# Swapping Side Chains on a Nanobody Against a RelE-Family Toxin

The starting design is a nanobody (VHH) modelled against the toxin component of a RelE-family toxin-antitoxin system from Parasutterella. Every structure and outcome here is a model's prediction, and none comes from an experiment.

Target sequence: MPRYEIYFFSEDVRLGIEAMPLKIRARLKYLLDKMEVFGSDLGEPHTKTLTGYPGLFEVRAKAAGGNGRVFYCTKVGREIWLLHSIIKKTQKTPKGDLEIAYNRLKELKSGN

Starting nanobody: QVQLVESGGGLVQAGGSLRLSCAASGYTFDISKYGWFRQAPGKEREGVAAMILDTGTLLYADSVKGRFTISRDKGKNTVYLQMDSLKPEDTATYYCAARLGRDRRSGFTHWGQGTQVTVSS

In silico complex, binder last:
Amino acid sequence: MPRYEIYFFSEDVRLGIEAMPLKIRARLKYLLDKMEVFGSDLGEPHTKTLTGYPGLFEVRAKAAGGNGRVFYCTKVGREIWLLHSIIKKTQKTPKGDLEIAYNRLKELKSGN
Amino acid sequence: QVQLVESGGGLVQAGGSLRLSCAASGYTFDISKYGWFRQAPGKEREGVAAMILDTGTLLYADSVKGRFTISRDKGKNTVYLQMDSLKPEDTATYYCAARLGRDRRSGFTHWGQGTQVTVSS
Repeated sequence: MPRYEIYFFSEDVRLGIEAMPLKIRARLKYLLDKMEVFGSDLGEPHTKTLTGYPGLFEVRAKAAGGNGRVFYCTKVGREIWLLHSIIKKTQKTPKGDLEIAYNRLKELKSGN
Repeated sequence: QVQLVESGGGLVQAGGSLRLSCAASGYTFDISKYGWFRQAPGKEREGVAAMILDTGTLLYADSVKGRFTISRDKGKNTVYLQMDSLKPEDTATYYCAARLGRDRRSGFTHWGQGTQVTVSS
């Protein structure tokens, strides 16, 4: 019986994460490994819900080279789906990136 | 194929210590992570500790940090969970788990049958 499994919504999500600066990728791997063991909610400052986007979460990988963010959701309680990634340059997440992630969440939840 | 067998569970008084062992057999070269999980009656299975073999990273649940230690004897293909300062709330069935390869889509894919740990007050 698997505990938690991490999925990429699409190949472009995997490639976007692989394009992050090395230290951000290492930090993200650490956080994703923790999520696989302890569950999708690591708590602030590592994970956070997004106001206005029910079911959408972000994991925050801060390191030399910037602030990496990966948006994710859960499916069937134990599947963690990585939906979209960015390197954040400001305190606010761009609305366009939130909409991309949320549309992918809705697509997963629709069963199509 | 990989098989995992836990041992070392039992009854222990609060404040005591216990060491769990997880013997891995079969094609163990492909193991990339080991984990210890536990499940108390009426509760969901929860992660306790993990060892990430490619980086050497050790992970612990906040509830066991400073009390439990995961370690490995590479020569015997055995992973241990040293449990010190045990509390009644540590009472659970403890499971060893392993992940094979680097498939980011796979969670822990191989599980032992579990060993019971009971901590009396």

The nanobody sits against a helical stretch of the target. Its K33, D54 and R99 form salt bridges with the target's D33 and E36, K29, and E36, respectively. Its F37, A50 and F108 gather around target V37, L59 lies across the helix, and framework W111 reaches target M1 and R3.

Numbering runs sequentially along each chain rather than following an antibody scheme. Swaps are always in the binder, and each mutant is built from and compared with the incumbent, the best design so far.

## 1. F29D

Problem: F29 in CDR1 has no steady contact with the target. What does an aspartate do here?

Solution: The predicted effect is positive, and the mutant becomes the incumbent. D29 has no lasting target contact either, so the contacts do not explain the gain.

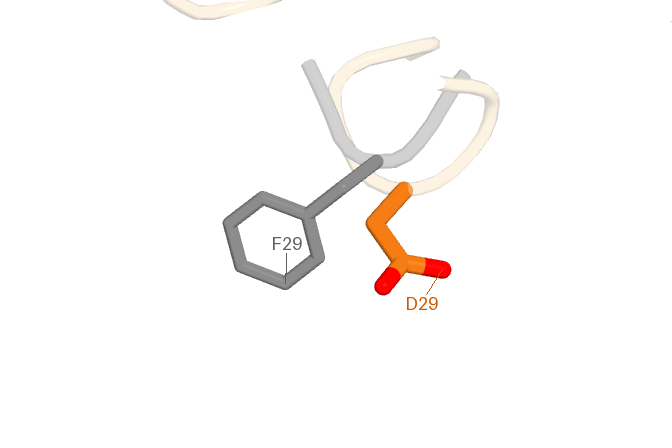
F29D has no target residue near enough to draw; close-ups show old side chains in gray, new ones in orange and target residues in blue. Dashes in these pictures mark polar contacts in a single prediction; the text follows the consensus of the predictions, so the two can differ.

## 2. R105Y

Problem: R105 in CDR3 sits near another positive charge, target R3. How does a neutral tyrosine fare?

Solution: It is computed to be strongly unfavorable, and the incumbent stays. The mutant cannot be placed reliably on the target. Removing an apparent charge repulsion is evidently not enough in this loop.

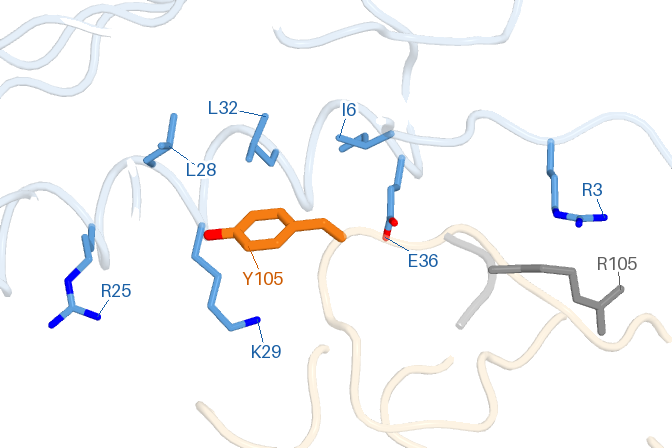
R105Y in superposed models, with target residues including R3, I6, L32 and E36.

## 3. T55L and S106F

Problem: T55 in CDR2 grazes target K29. S106 in CDR3 hydrogen-bonds through its backbone to target R3, and also touches I6 and bonds to its backbone. What if both become larger and hydrophobic?

Solution: The pair brings a large predicted loss and is dropped. No dependable binding pose emerges. Phenylalanine may crowd the serine's site, but either swap could be responsible.

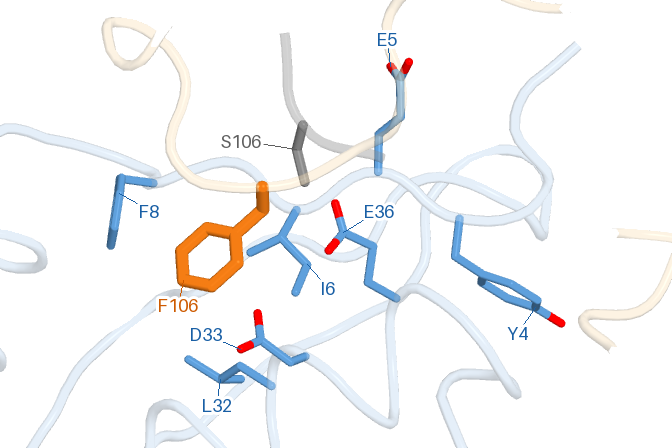
S106F with target residues including Y4, E5, I6 and E36.

## 4. D54S

Problem: D54 in CDR2 forms a salt bridge with target K29. Can serine stand in?

Solution: The mutant underperforms in silico and is set aside. S54 makes no steady target contact, and binder F108 loses touch with target E36. A short, neutral hydroxyl probably cannot replace a carboxylate's attraction to lysine.

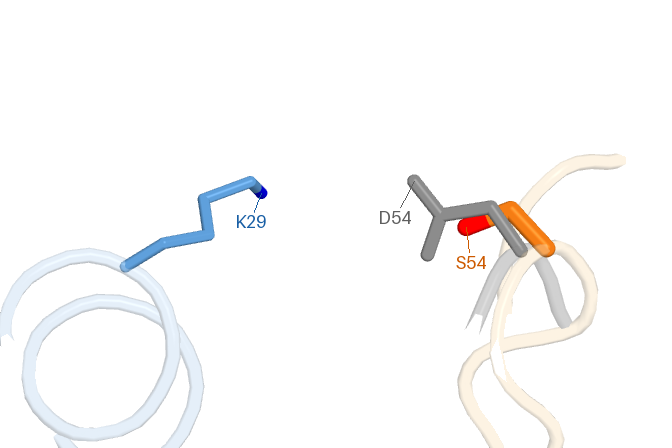
D54S beside target K29.

## 5. K33S

Problem: K33 in CDR1 forms salt bridges with target D33 and E36. What follows from a serine here?

Solution: The swap is predicted to be very harmful and is not kept. The pose becomes uncertain. Lysine's reach and positive charge suit these neighboring acids, and serine offers neither, which suggests that K33 anchors the interface.

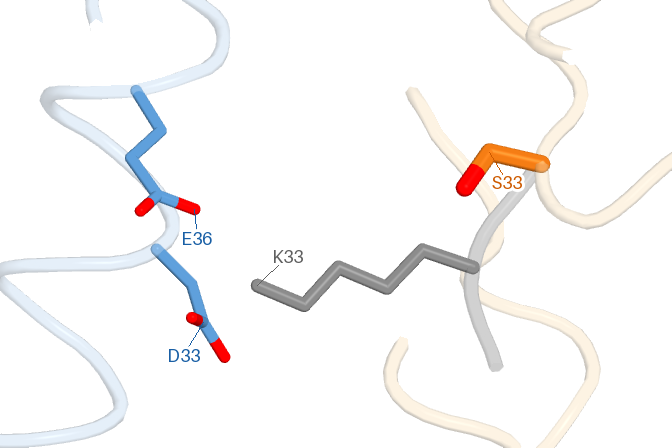
K33S with target D33 and E36.

## 6. S106Q

Problem: S106 lies against the target's I6 strand and makes a backbone hydrogen bond to R3. How does the longer, polar glutamine compare?

Solution: It outperforms serine in silico and is carried forward. Q106 keeps the bond to R3 but leaves I6, where binder R104 now rests and pairs backbone to backbone. Binder R99 settles against target E36, while G107 loses its bond to that residue. The benefit may come from this rearrangement of CDR3 more than from glutamine's own contacts.

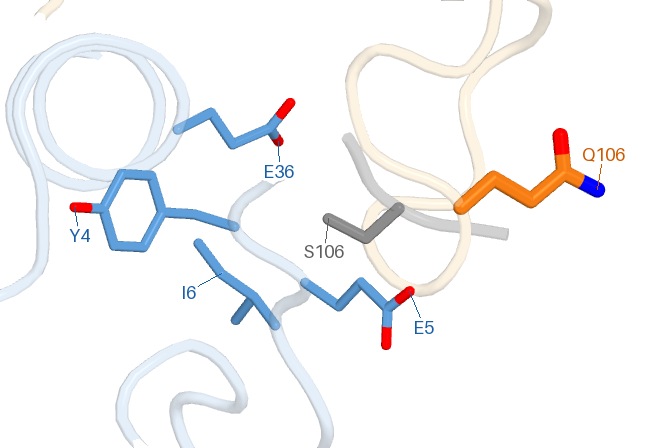
S106Q with target Y4, E5, I6 and E36.

## 7. R105Y

Problem: With Q106 in place, R105 rests against target Y7. What does tyrosine do in this setting?

Solution: The predicted effect is negative, so the incumbent stands. Y105 pairs with the backbone of target I6 and touches I6, L32 and E36, while the backbones of binder Q106 and G107 bond to E36. However, binder R104 gives up I6, and R99 fits less closely against E36. The new contacts apparently do not repay those they displace.

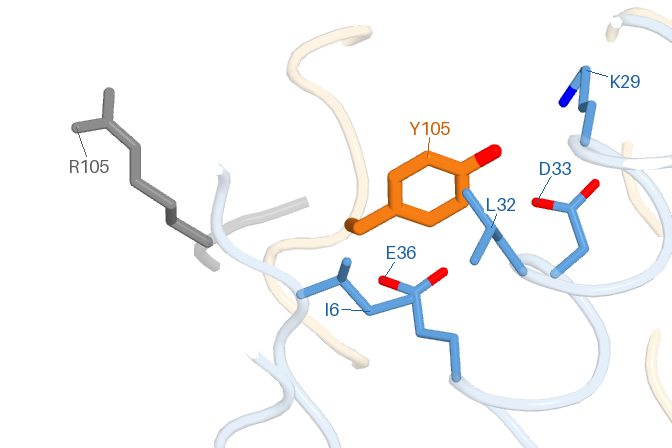
R105Y in superposed models, with target I6, K29, L32, D33 and E36.

## 8. R104P

Problem: R104 in CDR3 pairs with the backbone of target I6, touches I6, L32 and E36, and forms salt bridges with D33 and E36, though it lies near the positive K29. What does proline change?

Solution: The result is a large predicted loss, and arginine stays. P104 only brushes target E5, I6 and E36, and binder R99 loses its close fit against E36. Proline has no charge or backbone NH and restricts the loop's shape, any of which could account for the result.

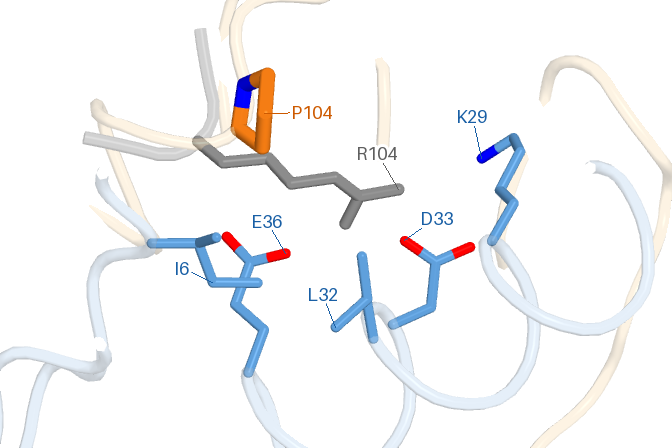
R104P with target I6, K29, L32, D33 and E36.

## 9. R99Q and R105Y

Problem: R99 in CDR3 rests against target E36 and forms a salt bridge with it, while R105 touches target Y7. What happens when both arginines are swapped?

Solution: The combination is computed to be favorable and becomes the incumbent. Q99 hydrogen-bonds to target E36, as does the backbone of binder G107. Y105 pairs with the I6 backbone and lies against target I6, F8, L32 and E36. Binder R104 leaves I6 and is no longer near the like charge of target K29.

R105Y alone underperformed on the same incumbent, so R99Q makes the difference here, perhaps by letting the loop seat the ring better. R99Q is not tested alone, so whether it needs the tyrosine is unknown.

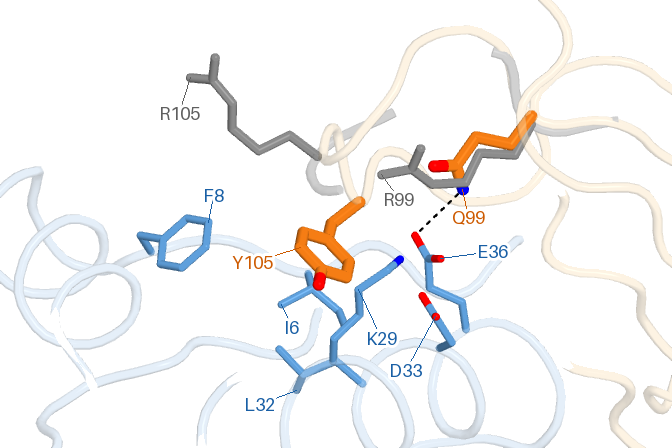
R99Q and R105Y in superposed models, with target residues including I6, F8, L32 and E36.

## 10. L59F and F108R

Problem: L59 in CDR2 lies across target Y30, D33, K34 and F38, and F108 in CDR3 covers target E36 and V37. How do phenylalanine at 59 and arginine at 108 fare?

Solution: The mutant underperforms badly in silico and is discarded. F59 keeps leucine's partners, but R108 finds no steady contact. Binder F37, T109 and W111 gain contacts with target R3 or E5, while A61 loses target F38, and Y105 and Q106 lose their backbone bonds to I6 and R3. Removing the ring beside V37 is a plausible cause, though the swaps cannot be separated.

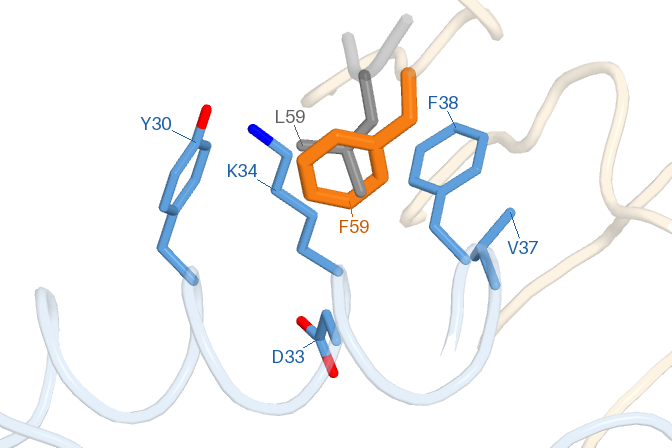
L59F with target Y30, D33, K34, V37 and F38.

## 11. L59V

Problem: L59 spans target Y30, D33, K34 and F38. What about the smaller valine?

Solution: The predicted effect is strongly negative, and leucine remains. The mutant has no reliable pose. Valine is hydrophobic too, but shorter and branched next to the backbone, so leucine's particular shape probably matters.

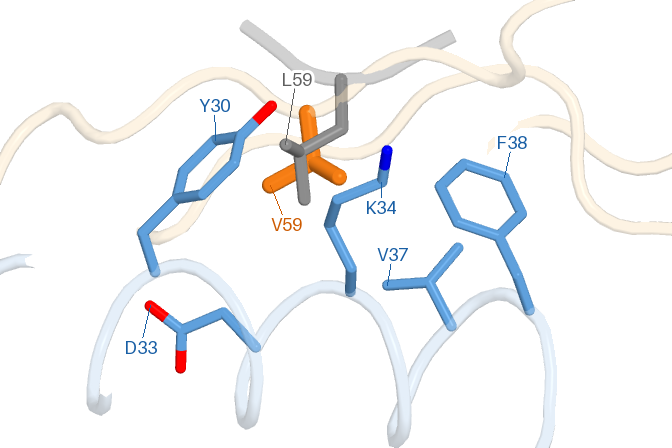
L59V with target Y30, D33, K34, V37 and F38.

## 12. Q106W

Problem: Q106 hydrogen-bonds to target R3 through its backbone. Does the side chain matter if it becomes tryptophan?

Solution: Tryptophan is predicted to be very harmful and is dropped. The complex cannot be modelled with confidence. As the mutant containing S106F also fared poorly, this position may suit a slim polar side chain better than a bulky ring.

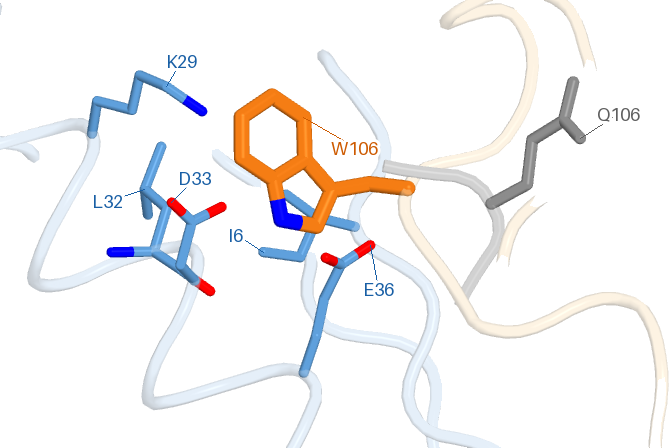
Q106W in superposed models, with target I6, K29, L32, D33 and E36.

## 13. G107A

Problem: The backbone of G107 in CDR3 hydrogen-bonds to target E36. What does adding a methyl group do?

Solution: It is computed to be highly unfavorable, so glycine stays. No trustworthy pose is found. The loop may need a backbone conformation that only glycine adopts easily, or there may be no room for a side chain.

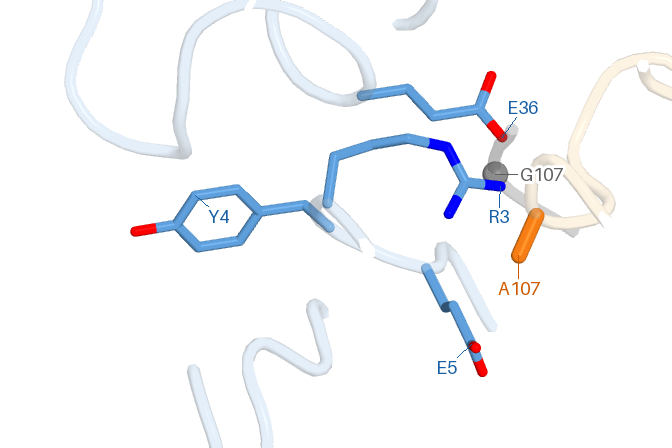
G107A with target R3, Y4, E5 and E36.

## 14. D103E and F108D

Problem: D103 in CDR3 has no steady target contact, while F108 covers target E36 and V37. What is the effect of lengthening the first and making the second acidic?

Solution: A large predicted loss leaves the incumbent in place. Neither new residue holds a target contact. Binder R104 gains contact with target K29 and a salt bridge with D33, but the Y105 and Q106 backbone bonds to I6 and R3 vanish, as does a salt bridge from framework E44 to target R78. Aspartate seems ill suited to a site beside an acid and a valine, although D103E may contribute.

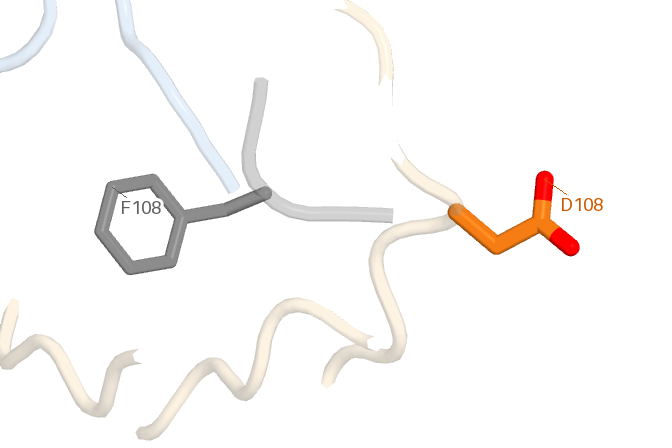
F108D in superposed models, with no target residue near enough to draw.

## 15. I52F

Problem: I52 in CDR2 rests against target D33. How does a phenylalanine compare?

Solution: It underperforms by a wide margin in silico and is not kept. F52 touches target V37 as well as D33, but binder K33 loses its salt bridge to D33. Binder Q99 and F108 both lose target E36, and R104 again sits near the positive K29. The ring probably gains its extra contact by disturbing the polar network next door.

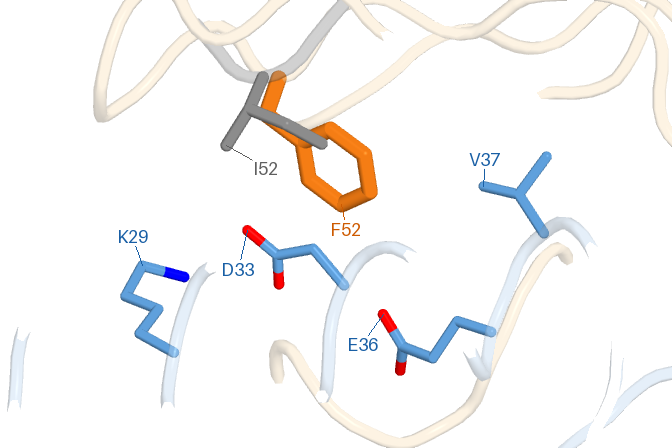
I52F with target K29, D33, E36 and V37.

## 16. A50Y and L59S

Problem: A50 in CDR2 touches target V37, and L59 spans target Y30, D33, K34 and F38. What if the first grows to tyrosine and the second shrinks to serine?

Solution: The pair is predicted to be severely harmful, and the incumbent is unchanged. The binder's placement becomes uncertain. Tyrosine may crowd V37 and serine may leave the helix uncovered, but their effects cannot be told apart.

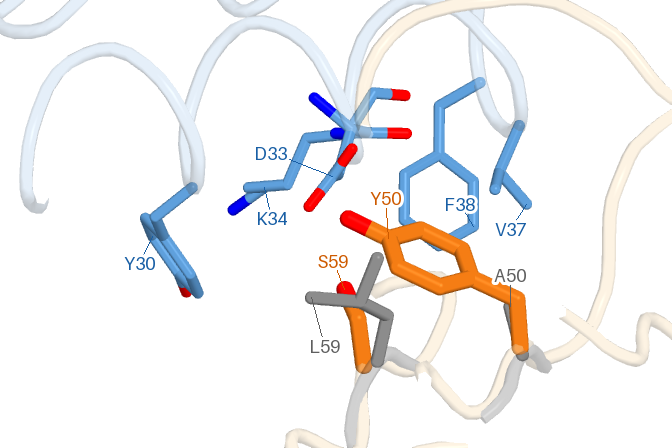
A50Y and L59S in superposed models, with target Y30, D33, K34, V37 and F38.

## 17. R102T

Problem: R102 in CDR3 makes no steady target contact. What does threonine do here?

Solution: The swap is predicted to be helpful and joins the incumbent. T102 also stays off the target, but binder Y105 gains a backbone hydrogen bond to target E36 and loses contact with L32. The effect is presumably indirect, perhaps through the loop's shape or charge.

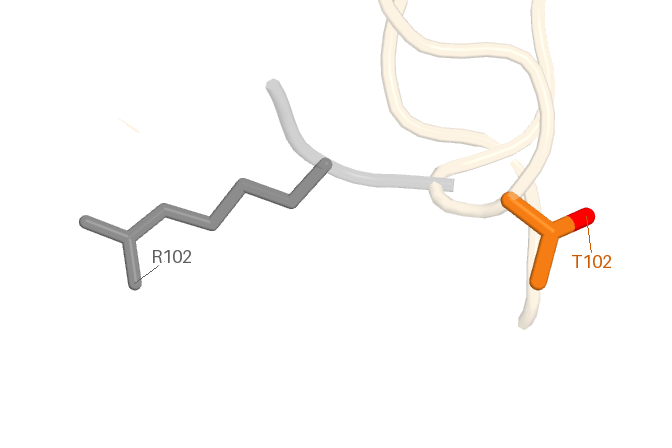
R102T in superposed models, with no target residue near enough to draw.

## 18. T55V and F108L

Problem: T55 only skims target K29, and F108 lies over target E36 and V37. How do valine and leucine, each similar to the residue it replaces, perform together?

Solution: They are computed to be very unfavorable, and neither is kept. The pose is no longer well defined. Leucine may lack the ring's broad surface, but every swap at 55 or 108 has come with a second swap, so the blame stays uncertain.

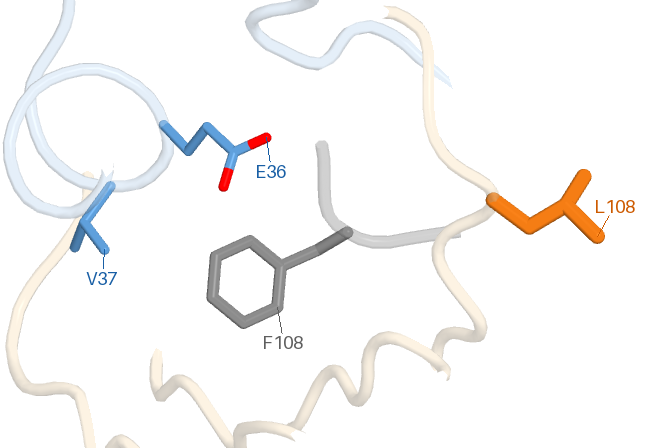
F108L in superposed models, with target E36 and V37.

## 19. L59Y

Problem: L59 now touches target Y30, K34 and F38. What does tyrosine offer beside these aromatic neighbors?

Solution: The outcome is a large predicted loss, and leucine is retained. No convincing pose appears. Since the smaller valine also underperformed on its own, the site seems to select for shape and size.

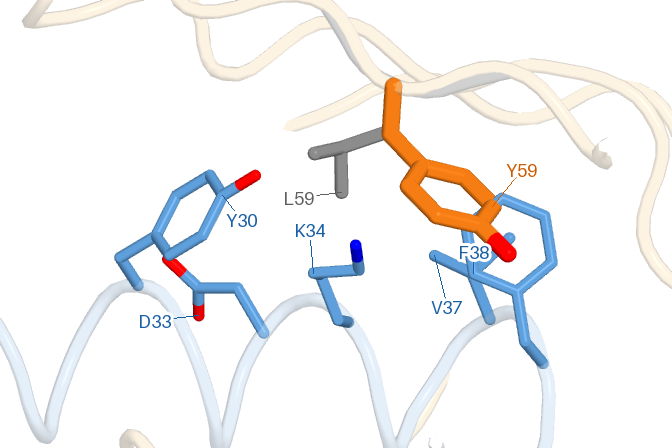
L59Y in superposed models, with target Y30, D33, K34, V37 and F38.

## The final design

The best design is mutant 17, carrying F29D, R99Q, R102T, R105Y and S106Q. It far outperforms the starting design in silico, and its interface is predicted with confidence.

Final nanobody: QVQLVESGGGLVQAGGSLRLSCAASGYTDDISKYGWFRQAPGKEREGVAAMILDTGTLLYADSVKGRFTISRDKGKNTVYLQMDSLKPEDTATYYCAAQLGTDRYQGFTHWGQGTQVTVSS

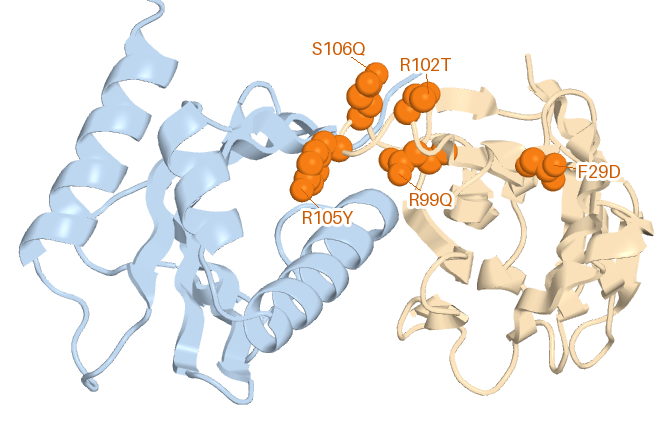
The final complex, with the target in pale blue, the binder in pale orange and side chains that differ from the start as orange spheres.

## What the target wants

Along the target helix, the predictions favor complementary charges: binder K33 against target D33 and E36, and binder D54 against target K29. They also favor closely fitted nonpolar side chains, with L59 across target Y30, K34 and F38, and a compact I52 beside target D33. Binder F37, A50 and F108 surround target V37, though the evidence for keeping A50 and F108 comes only from paired swaps.

At the target's N-terminal strand, the predictions favor a CDR3 that binds through its backbone. Y105 pairs with target I6 and lies against I6 and F8, but is favored only alongside Q99, which bonds to target E36. The polar Q106 and the glycine at 107 add backbone bonds to target R3 and E36. Away from direct contact, D29 and T102 are preferred for reasons that remain unclear.

The predictions argue against removing the charges at binder positions 33 and 54, placing bulky rings at 52 or 106, resizing L59, putting proline at 104 or adding a side chain at 107. They also caution against judging a CDR3 swap apart from its neighbors, since the same tyrosine can be part of a computed loss or a computed gain.